# Substitutions in a minibinder against a 2'-5' RNA ligase

Our target was the 2'-5' RNA ligase from Sphingomonas.

Target sequence: MPAPRPLYIFAKPPEQTALEAEQRRRELGLANDYSHERFHTTILPLCDASEAPPGLIGTLEAAFASMLAEPCTILFDRLHRNALRGGSALRDLRALQATLVRRLTAMGLLLPRYLFRPHMSLAYGASTERTIPIAPIGWQVRELQLVKSIHGEGRHETLARFELIQRQGAFGF

Starting minibinder, 66 residues: MTIKEQLEELYPELVKRGNLMLAARVKAAMDKPGPSPDSKEIIDEALFQLDDADEDDDDDDDDDES

This is the structural model for those sequences.
Amino acid sequence: MPAPRPLYIFAKPPEQTALEAEQRRRELGLANDYSHERFHTTILPLCDASEAPPGLIGTLEAAFASMLAEPCTILFDRLHRNALRGGSALRDLRALQATLVRRLTAMGLLLPRYLFRPHMSLAYGASTERTIPIAPIGWQVRELQLVKSIHGEGRHETLARFELIQRQGAFGF
Amino acid sequence: MTIKEQLEELYPELVKRGNLMLAARVKAAMDKPGPSPDSKEIIDEALFQLDDADEDDDDDDDDDES
């Protein structure tokens, strides 16, 4: 049987934010054997690469364009089960995700069942179920990525990037 | 509990929930374990998808006055 190669839409932190999160992981005493280069927030699973419809990247580009998708903020203010999590500060991200699901469904994509629980895992292994408040950490999401998970290689492959464009043109016209 | 044992516990729960994409990933990891980070990511993802108790517990979206 061929190994699965699932496709996802990820929000990846900028390198400086990933390094800041790695430092927070150290300060919190969490395990440190998960590379900060793998840090991400999953927005949406799509399908296995073997089942990807023709023109998937074009479909995604059209969906983001039709949404007039603009940058939004991810801000995490708590730690739970080795993952950074947020609350009401993630409302714009949740709205973006919900709209993306609706647009892709309207365009004919059959999406897998998924519970959107935005988070960024810093480590794996033993954890407490208690939620711990933390000094906020986050970034402005200016792009989302189509990523393939490559089983057996310990890495993610970026297949496409989709820029989120600010449309407040108050300057220089 | 070993990585393989964790995967074996998660697989039937994902199938029961109809999360077939992630179930296929868990099955592949049980049959041909890859590098440890891949299996750990799969386990972590599965736990977030199976944890019904956290679905709305700390969400403050209904009357948020900011």

Every structure here was predicted, and every verdict on binding was computed from the modelled interface rather than measured.

## Trial 1: D60L

We began in the binder's acidic tail, replacing D60, which only grazed the target's G87 and S88, with leucine. Predicted affinity held steady, and the starting sequence remained the working design. The leucine merely brushed target R94, apparently finding nowhere to bury itself.

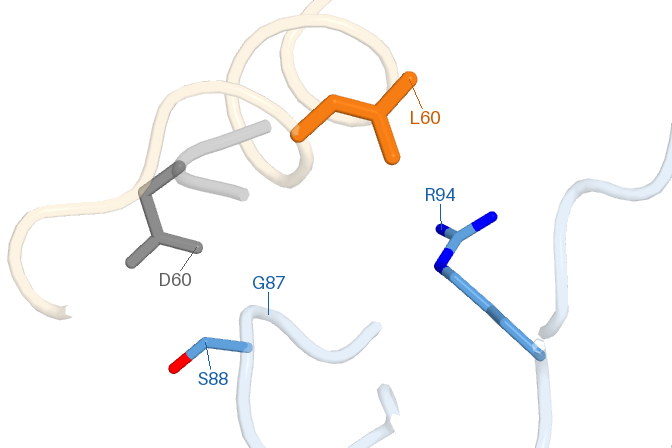
D60L near target G87, S88 and R94, with the old side chain in gray, the new one in orange and target residues in blue. The close-ups each come from a single predicted structure, whose polar contacts are dashed; the discussion ignores those that don't recur across predictions.

## Trial 2: A24L and Q49R

Next came a pair. In the binder's second helix, A24 lay lightly against target P4. In its third, Q49 packed against target Y114 and L115 and hydrogen-bonded to the L115 backbone.

Predicted affinity fell sharply, and both substitutions were dropped. The binder could not be placed reliably, leaving us no new contacts to read. Either larger side chain might have crowded the interface.

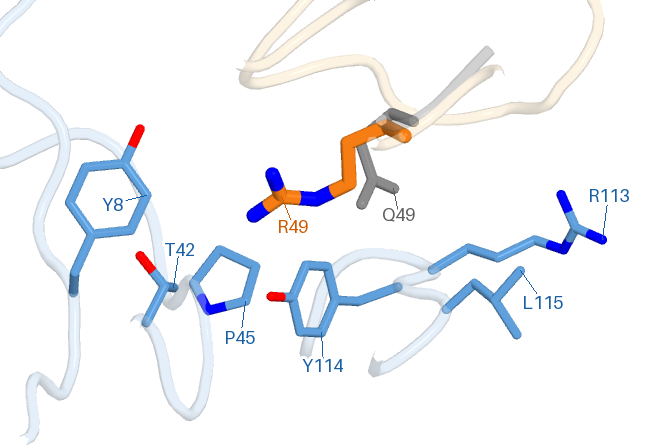
Q49R among target Y8, P45, Y114 and L115.

## Trial 3: M21V and D64N

M21, in the binder's second helix, nestled among target P6, Y8, P45, C47 and P112, while D64 in the tail had no lasting partner. With valine and asparagine in their places, predicted affinity fell, and the pair was discarded.

Valine reached only P112. Elsewhere, contacts with target S149, H151 and G152 disappeared, although binder D44 gained a hydrogen bond to target H119. The short, branched valine probably underfilled this hydrophobic patch, but it was not tested alone.

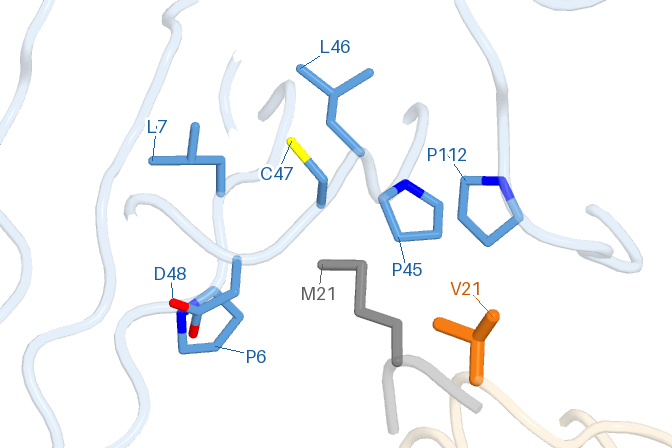
M21V beside target P6, P45, C47 and P112.

## Trial 4: D51Q

Just past the third helix, binder D51 formed a salt bridge with target R81 and a backbone hydrogen bond to R117, but also sat near the target's negative E129. What did neutral glutamine do here? It left predicted affinity about level and was not kept. Only the backbone bond survived, so losing an attraction may have offset relieving a repulsion.

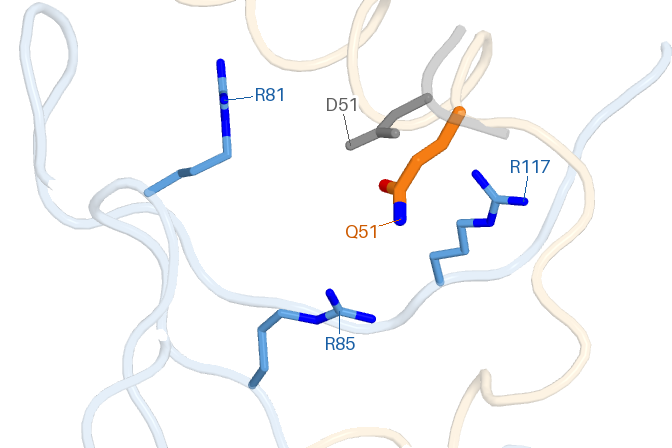
D51Q with target R81, R85 and R117.

## Trial 5: N19F

Binder N19, in the loop before the second helix, scarcely reached target R113. When it became phenylalanine, predicted affinity rose, and N19F entered the working design.

The ring lay against target R113 and L115. Remember that arginine has a hydrocarbon stalk beneath its charged tip. Together with the leucine, it plausibly offered a surface that a large aromatic ring could cover and a small amide could not.

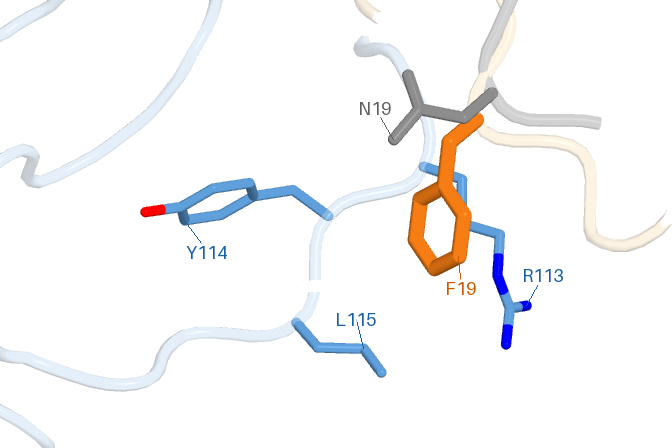
N19F next to target R113, Y114 and L115.

## Trial 6: F48M

On the binder's third helix, F48 rested against target A83, R85 and H119, with a backbone hydrogen bond to R117. Methionine made little difference to predicted affinity, so phenylalanine stayed.

Of those partners, methionine retained only H119. Binder D52 picked up target L115, while binder R25 lost its bond to target S149. New packing may have offered some compensation, but the contacts did not fully explain the tolerance.

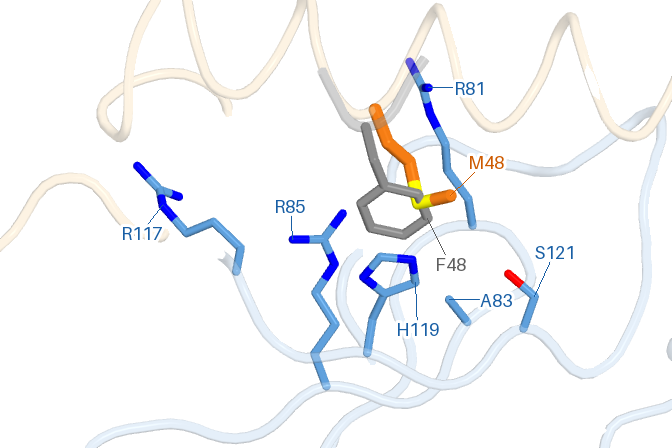
F48M among target A83, R85, R117 and H119.

## Trial 7: D56L and D57A

Back in the tail, two binder charges were removed together. D56 had no consistent contact, and D57 leaned on target R117. Predicted affinity was essentially unchanged, and neither substitution was retained. Leucine settled against target R78 and R85, while alanine just skimmed R94, perhaps trading one peripheral contact for another.

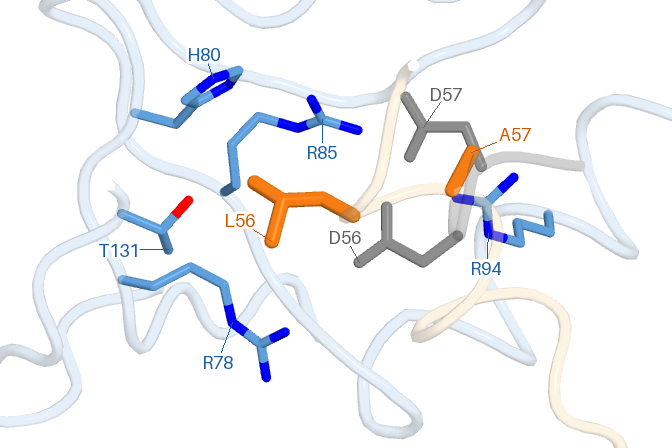
D56L and D57A near target R78, R85 and R94, with the old binder laid onto the new pose.

## Trial 8: D54N

Binder D54, another tail residue without a regular partner, became its neutral amide. Predicted affinity stayed put, as did the working design. Asparagine grazed target R85 and R117, and the binder's neighboring E55 came to rest on R117. These contacts were presumably too marginal to matter.

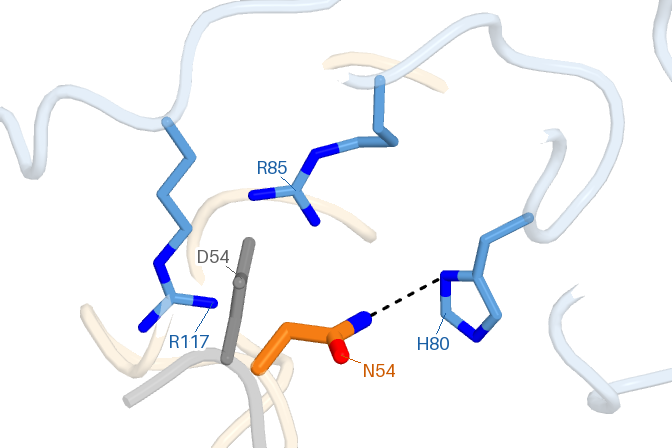
D54N with target H80, R85 and R117.

## Trial 9: F19D

We then returned to binder F19, whose ring covered target R113 and L115, and put aspartate there. Predicted affinity fell steeply, so the ring was retained.

You might have expected an acid to welcome a nearby arginine, but aspartate hardly reached R113 and lost L115 altogether. That suggested the value of this position lay in nonpolar packing.

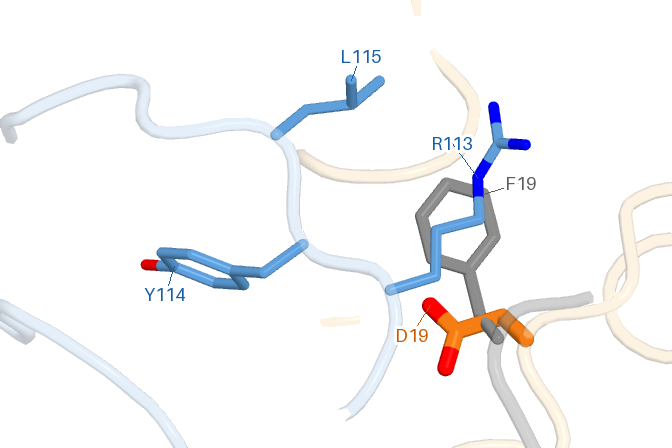
F19D beside target R113, Y114 and L115.

## Trial 10: R25L

In the binder's second helix, R25 packed against target P6 and hydrogen-bonded to Y8 and S149. With leucine in its place, predicted affinity rose, and R25L joined N19F in the working design.

Leucine fitted against target P4, P6 and H151. Around it, binder M21 exchanged target Y8 for L46, and binder I42 reached H151. Farther off, binder D54 formed a salt bridge with target R117. A compact hydrophobic residue probably suited those proline and histidine rings better than arginine, whose hydrogen bonds may not have repaid the cost of shedding water.

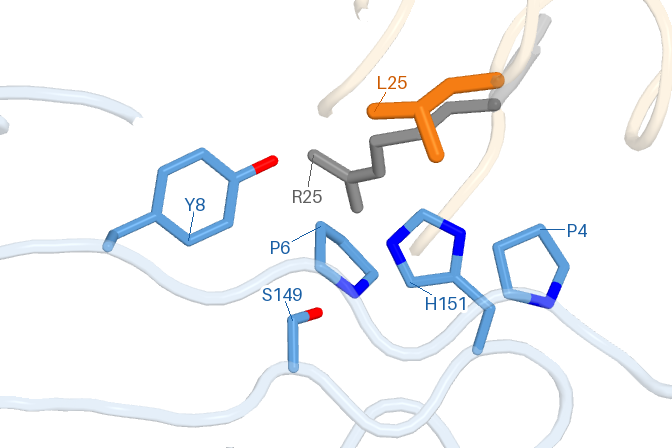
R25L among target P4, P6, Y8, S149 and H151.

## Trial 11: E65D

Near the binder's very end, E65 made no persistent contact. Shortening it to aspartate left predicted affinity flat, and we moved on without it. Aspartate was equally unattached, as one might expect in a loose tail. Binder L25 lost touch with target H151, at no evident cost.

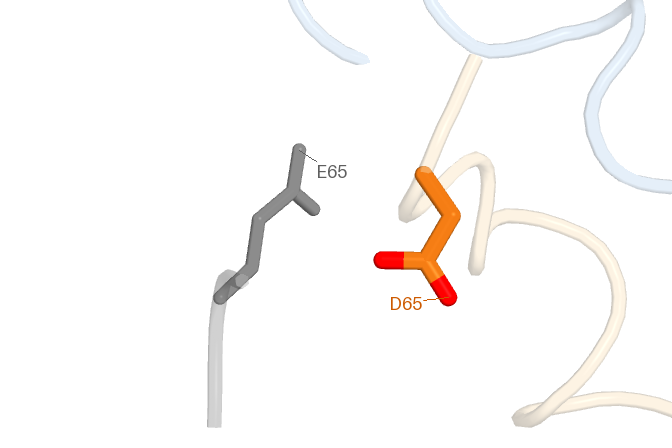
E65D, with the old binder laid onto the new pose and no target residue close enough to draw.

## Trial 12: M21H and Q49L

Binder M21 now lay against target P6, P45, L46, C47 and P112. Binder Q49 still touched target Y114 and L115 and bonded to the latter's backbone. With histidine at 21 and leucine at 49, predicted affinity fell, and neither was carried forward.

Histidine held only C47 and P112, while leucine preserved the packing at 49 but could not supply the hydrogen bond. New contacts with target R38 and R81 appeared elsewhere, and binder L25 slipped off target H151. Poorer hydrophobic filling, the missing bond, or both could have been responsible.

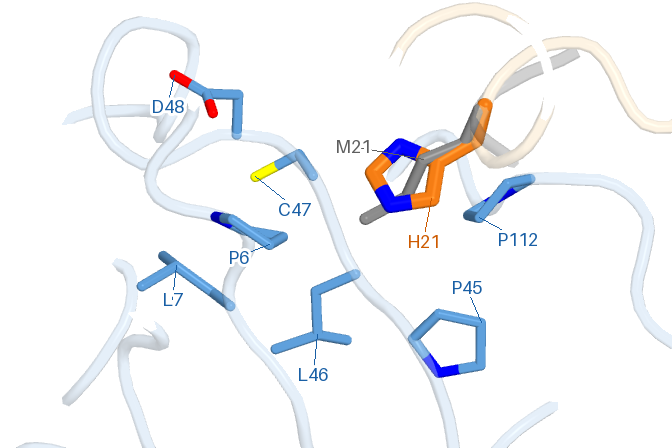
M21H with target P6, P45, L46, C47 and P112.

## Trial 13: D58V

Here valine replaced binder D58, a tail residue paired with target R94 in a salt bridge. Predicted affinity hardly moved, and aspartate stayed. Valine found no stable partner, and binder L25 again parted from target H151. A salt bridge on a flexible, water-exposed tail was probably worth little.

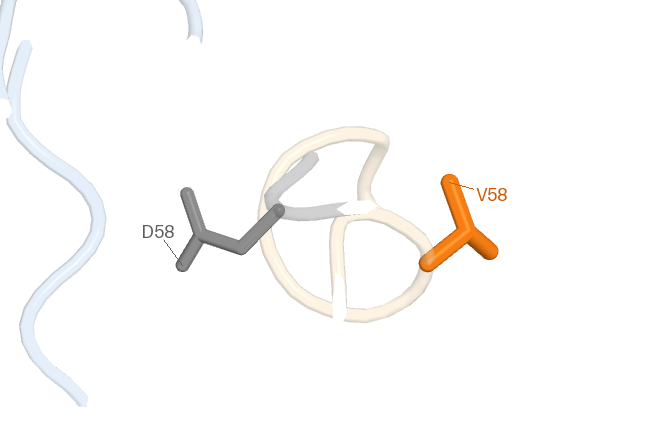
D58V, with the old binder superimposed on the new pose and no target residue near enough to show.

## Trial 14: K32R and D58E

Both of these binder substitutions preserved charge. K32, in the loop after the second helix, had no steady contact at this stage, and D58 paired with target R94. We saw no real shift in predicted affinity and kept neither.

Arginine only skirted target A3, P4, H151 and G152, and glutamate lost the salt bridge, which again looked dispensable.

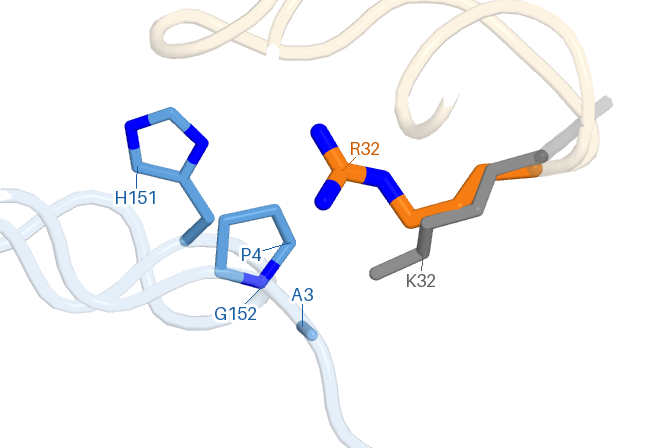
K32R near target A3, P4, H151 and G152.

## Trial 15: D51E

Binder D51 still had its salt bridge to target R81 and its backbone bond to R117. Lengthening it to glutamate gave about the same predicted affinity, so the working design stood.

Glutamate bridged to both R81 and R85, kept the backbone bond and packed against R117. However, binder D54 lost its packing and salt bridge with R117, so the gains and losses may have cancelled.

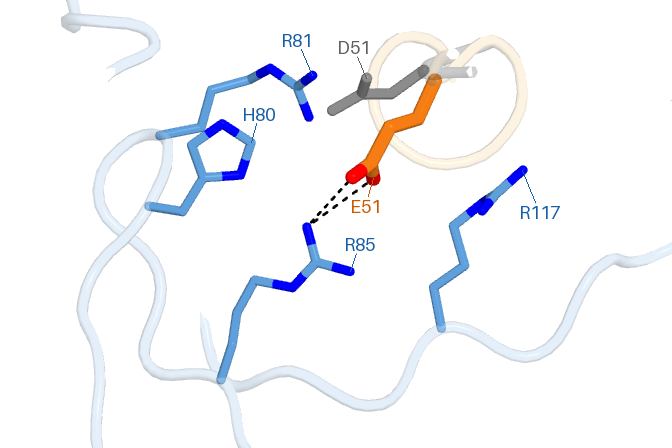
D51E among target H80, R81, R85 and R117.

## Trial 16: L47F and E55Q

L47, on the binder's third helix, made glancing contact with target R81, and E55 in the tail had no dependable partner. Predicted affinity remained level with phenylalanine and glutamine, and both were set aside. The ring still only brushed R81 and glutamine stayed free, so the extra bulk apparently bought no useful surface.

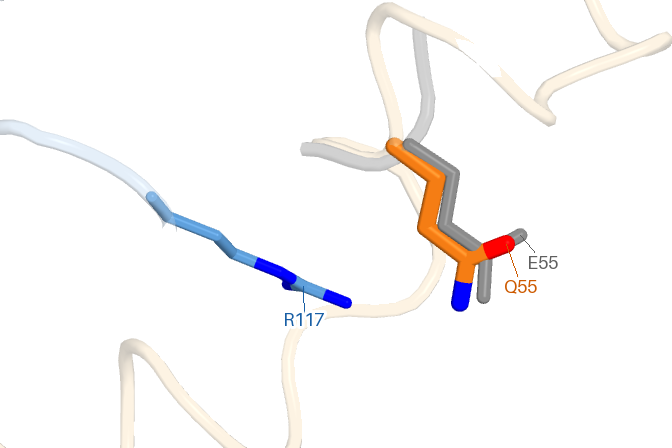
E55Q near target R117.

## Trial 17: F19D and L50Q

This trial replaced binder F19, seated on target R113 and L115, along with L50 in the third helix, which just grazed target R117. There was a large fall in predicted affinity, and the pair was rejected.

This time aspartate did form a salt bridge with R113, while glutamine had no lasting contact. Binder E45 gained hydrogen bonds to target T42 and Y114, but binder L25 lost target H151 and binder D54 lost its bridge to R117. Given trial 9, removing the ring was the likeliest cause, and a charge pair seemed a poor replacement.

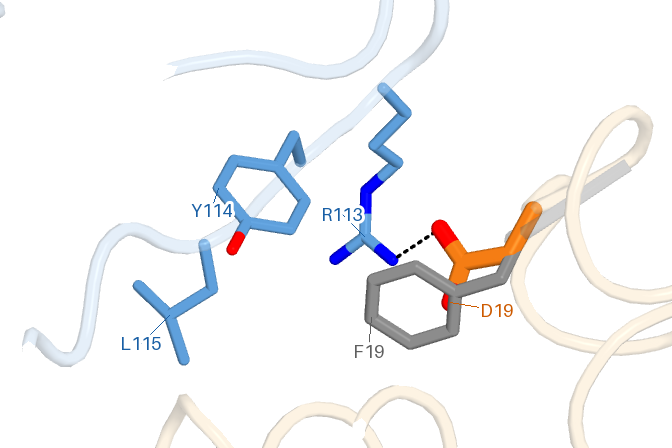
F19D with target R113, Y114 and L115.

## Trial 18: P37L and D51E

At the start of the binder's third helix, P37 scarcely touched target G154, while D51 held target R81 by a salt bridge and R117 by a backbone bond. With leucine and glutamate together, predicted affinity rose, and both entered the working design.

Leucine packed against target Y34, R38 and Y124, and binder E41 gained a hydrogen bond to Y124. The new glutamate bridged to target R85, kept the backbone bond and lay against R117, which binder D54 released. Since D51E alone had changed little, leucine covering the tyrosines probably drove the gain, though we could not exclude cooperation between the substitutions.

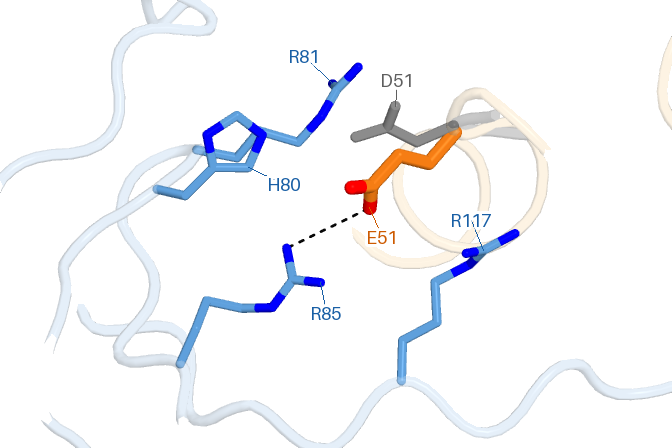
D51E beside target H80, R81, R85 and R117.

## Trial 19: D44E and F48V

Both positions lay on the binder's third helix. D44 hydrogen-bonded to target S121 and rested on Y124, while F48 contacted target A83, R85 and H119 and made a backbone bond to R117. Predicted affinity fell, and the pair was dropped.

Glutamate kept only Y124, and valine only H119. Hydrogen bonds appeared elsewhere, but binder L37 lost its packing on Y124, E41 its bond to that tyrosine, and E51 its bridge to R85. The acid may have been too long or the valine too small, and this trial could not separate the two.

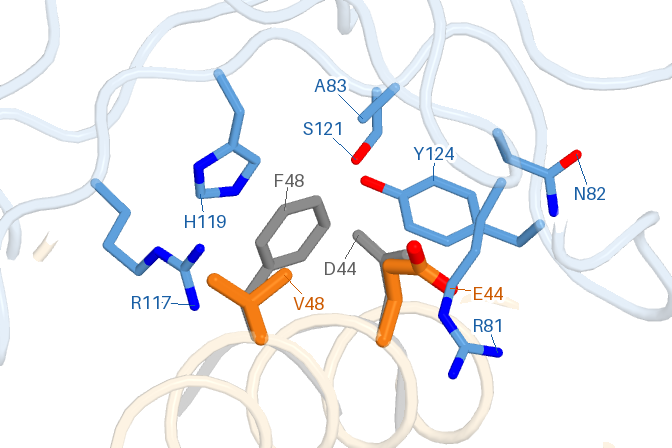
F48V and D44E among target A83, R117, H119, S121 and Y124.

## N19F, R25L, P37L and D51E together

The best design overall came from trial 18 and carried these four substitutions. Its predicted affinity had risen far above that of the start, and its interface was modelled with confidence.

Final sequence: MTIKEQLEELYPELVKRGFLMLAALVKAAMDKPGPSLDSKEIIDEALFQLEDADEDDDDDDDDDES

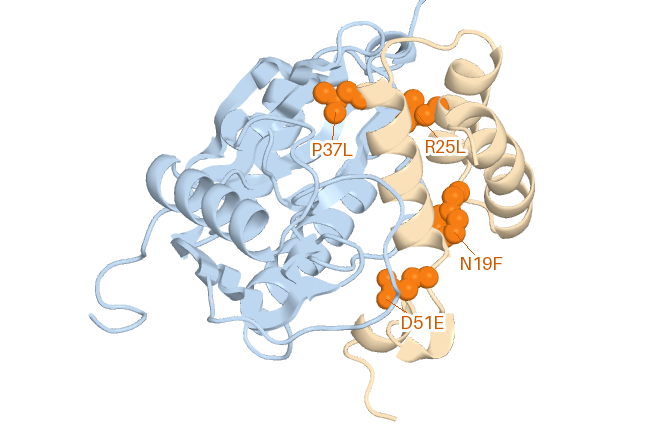
The whole final complex, with the target in pale blue, the binder in pale orange and the side chains changed by N19F, R25L, P37L and D51E as orange spheres.

So what did this target want from a binder? Above all, the predictions favored nonpolar side chains large enough to cover its rings and hydrophobic patches. That meant an aromatic ring at binder position 19 against target R113 and L115, and leucine at 25 against target P4 and P6. Paired substitutions also pointed to methionine at 21, reaching target P45 and C47, and leucine at 37, against target Y34 and Y124.

The favored design surrounded this packing with matched polar groups. Binder K40, E41 and E51 formed salt bridges with target D33, R38 and R85, respectively. Binder D44, E45 and Q49 hydrogen-bonded to target S121, Y8 and the L115 backbone. Of these binder residues, K40, E41 and E45 were never varied, and position 51 tolerated losing its charge. Position 48 accepted phenylalanine or methionine.

The predictions argued most clearly against aspartate at 19. They also disfavored the combinations that put valine or histidine at 21, replaced Q49, or joined a longer acid at 44 with valine at 48. Substitutions in the acidic tail earned essentially nothing, and the predicted gains came with better packing on and beside the second and third helices.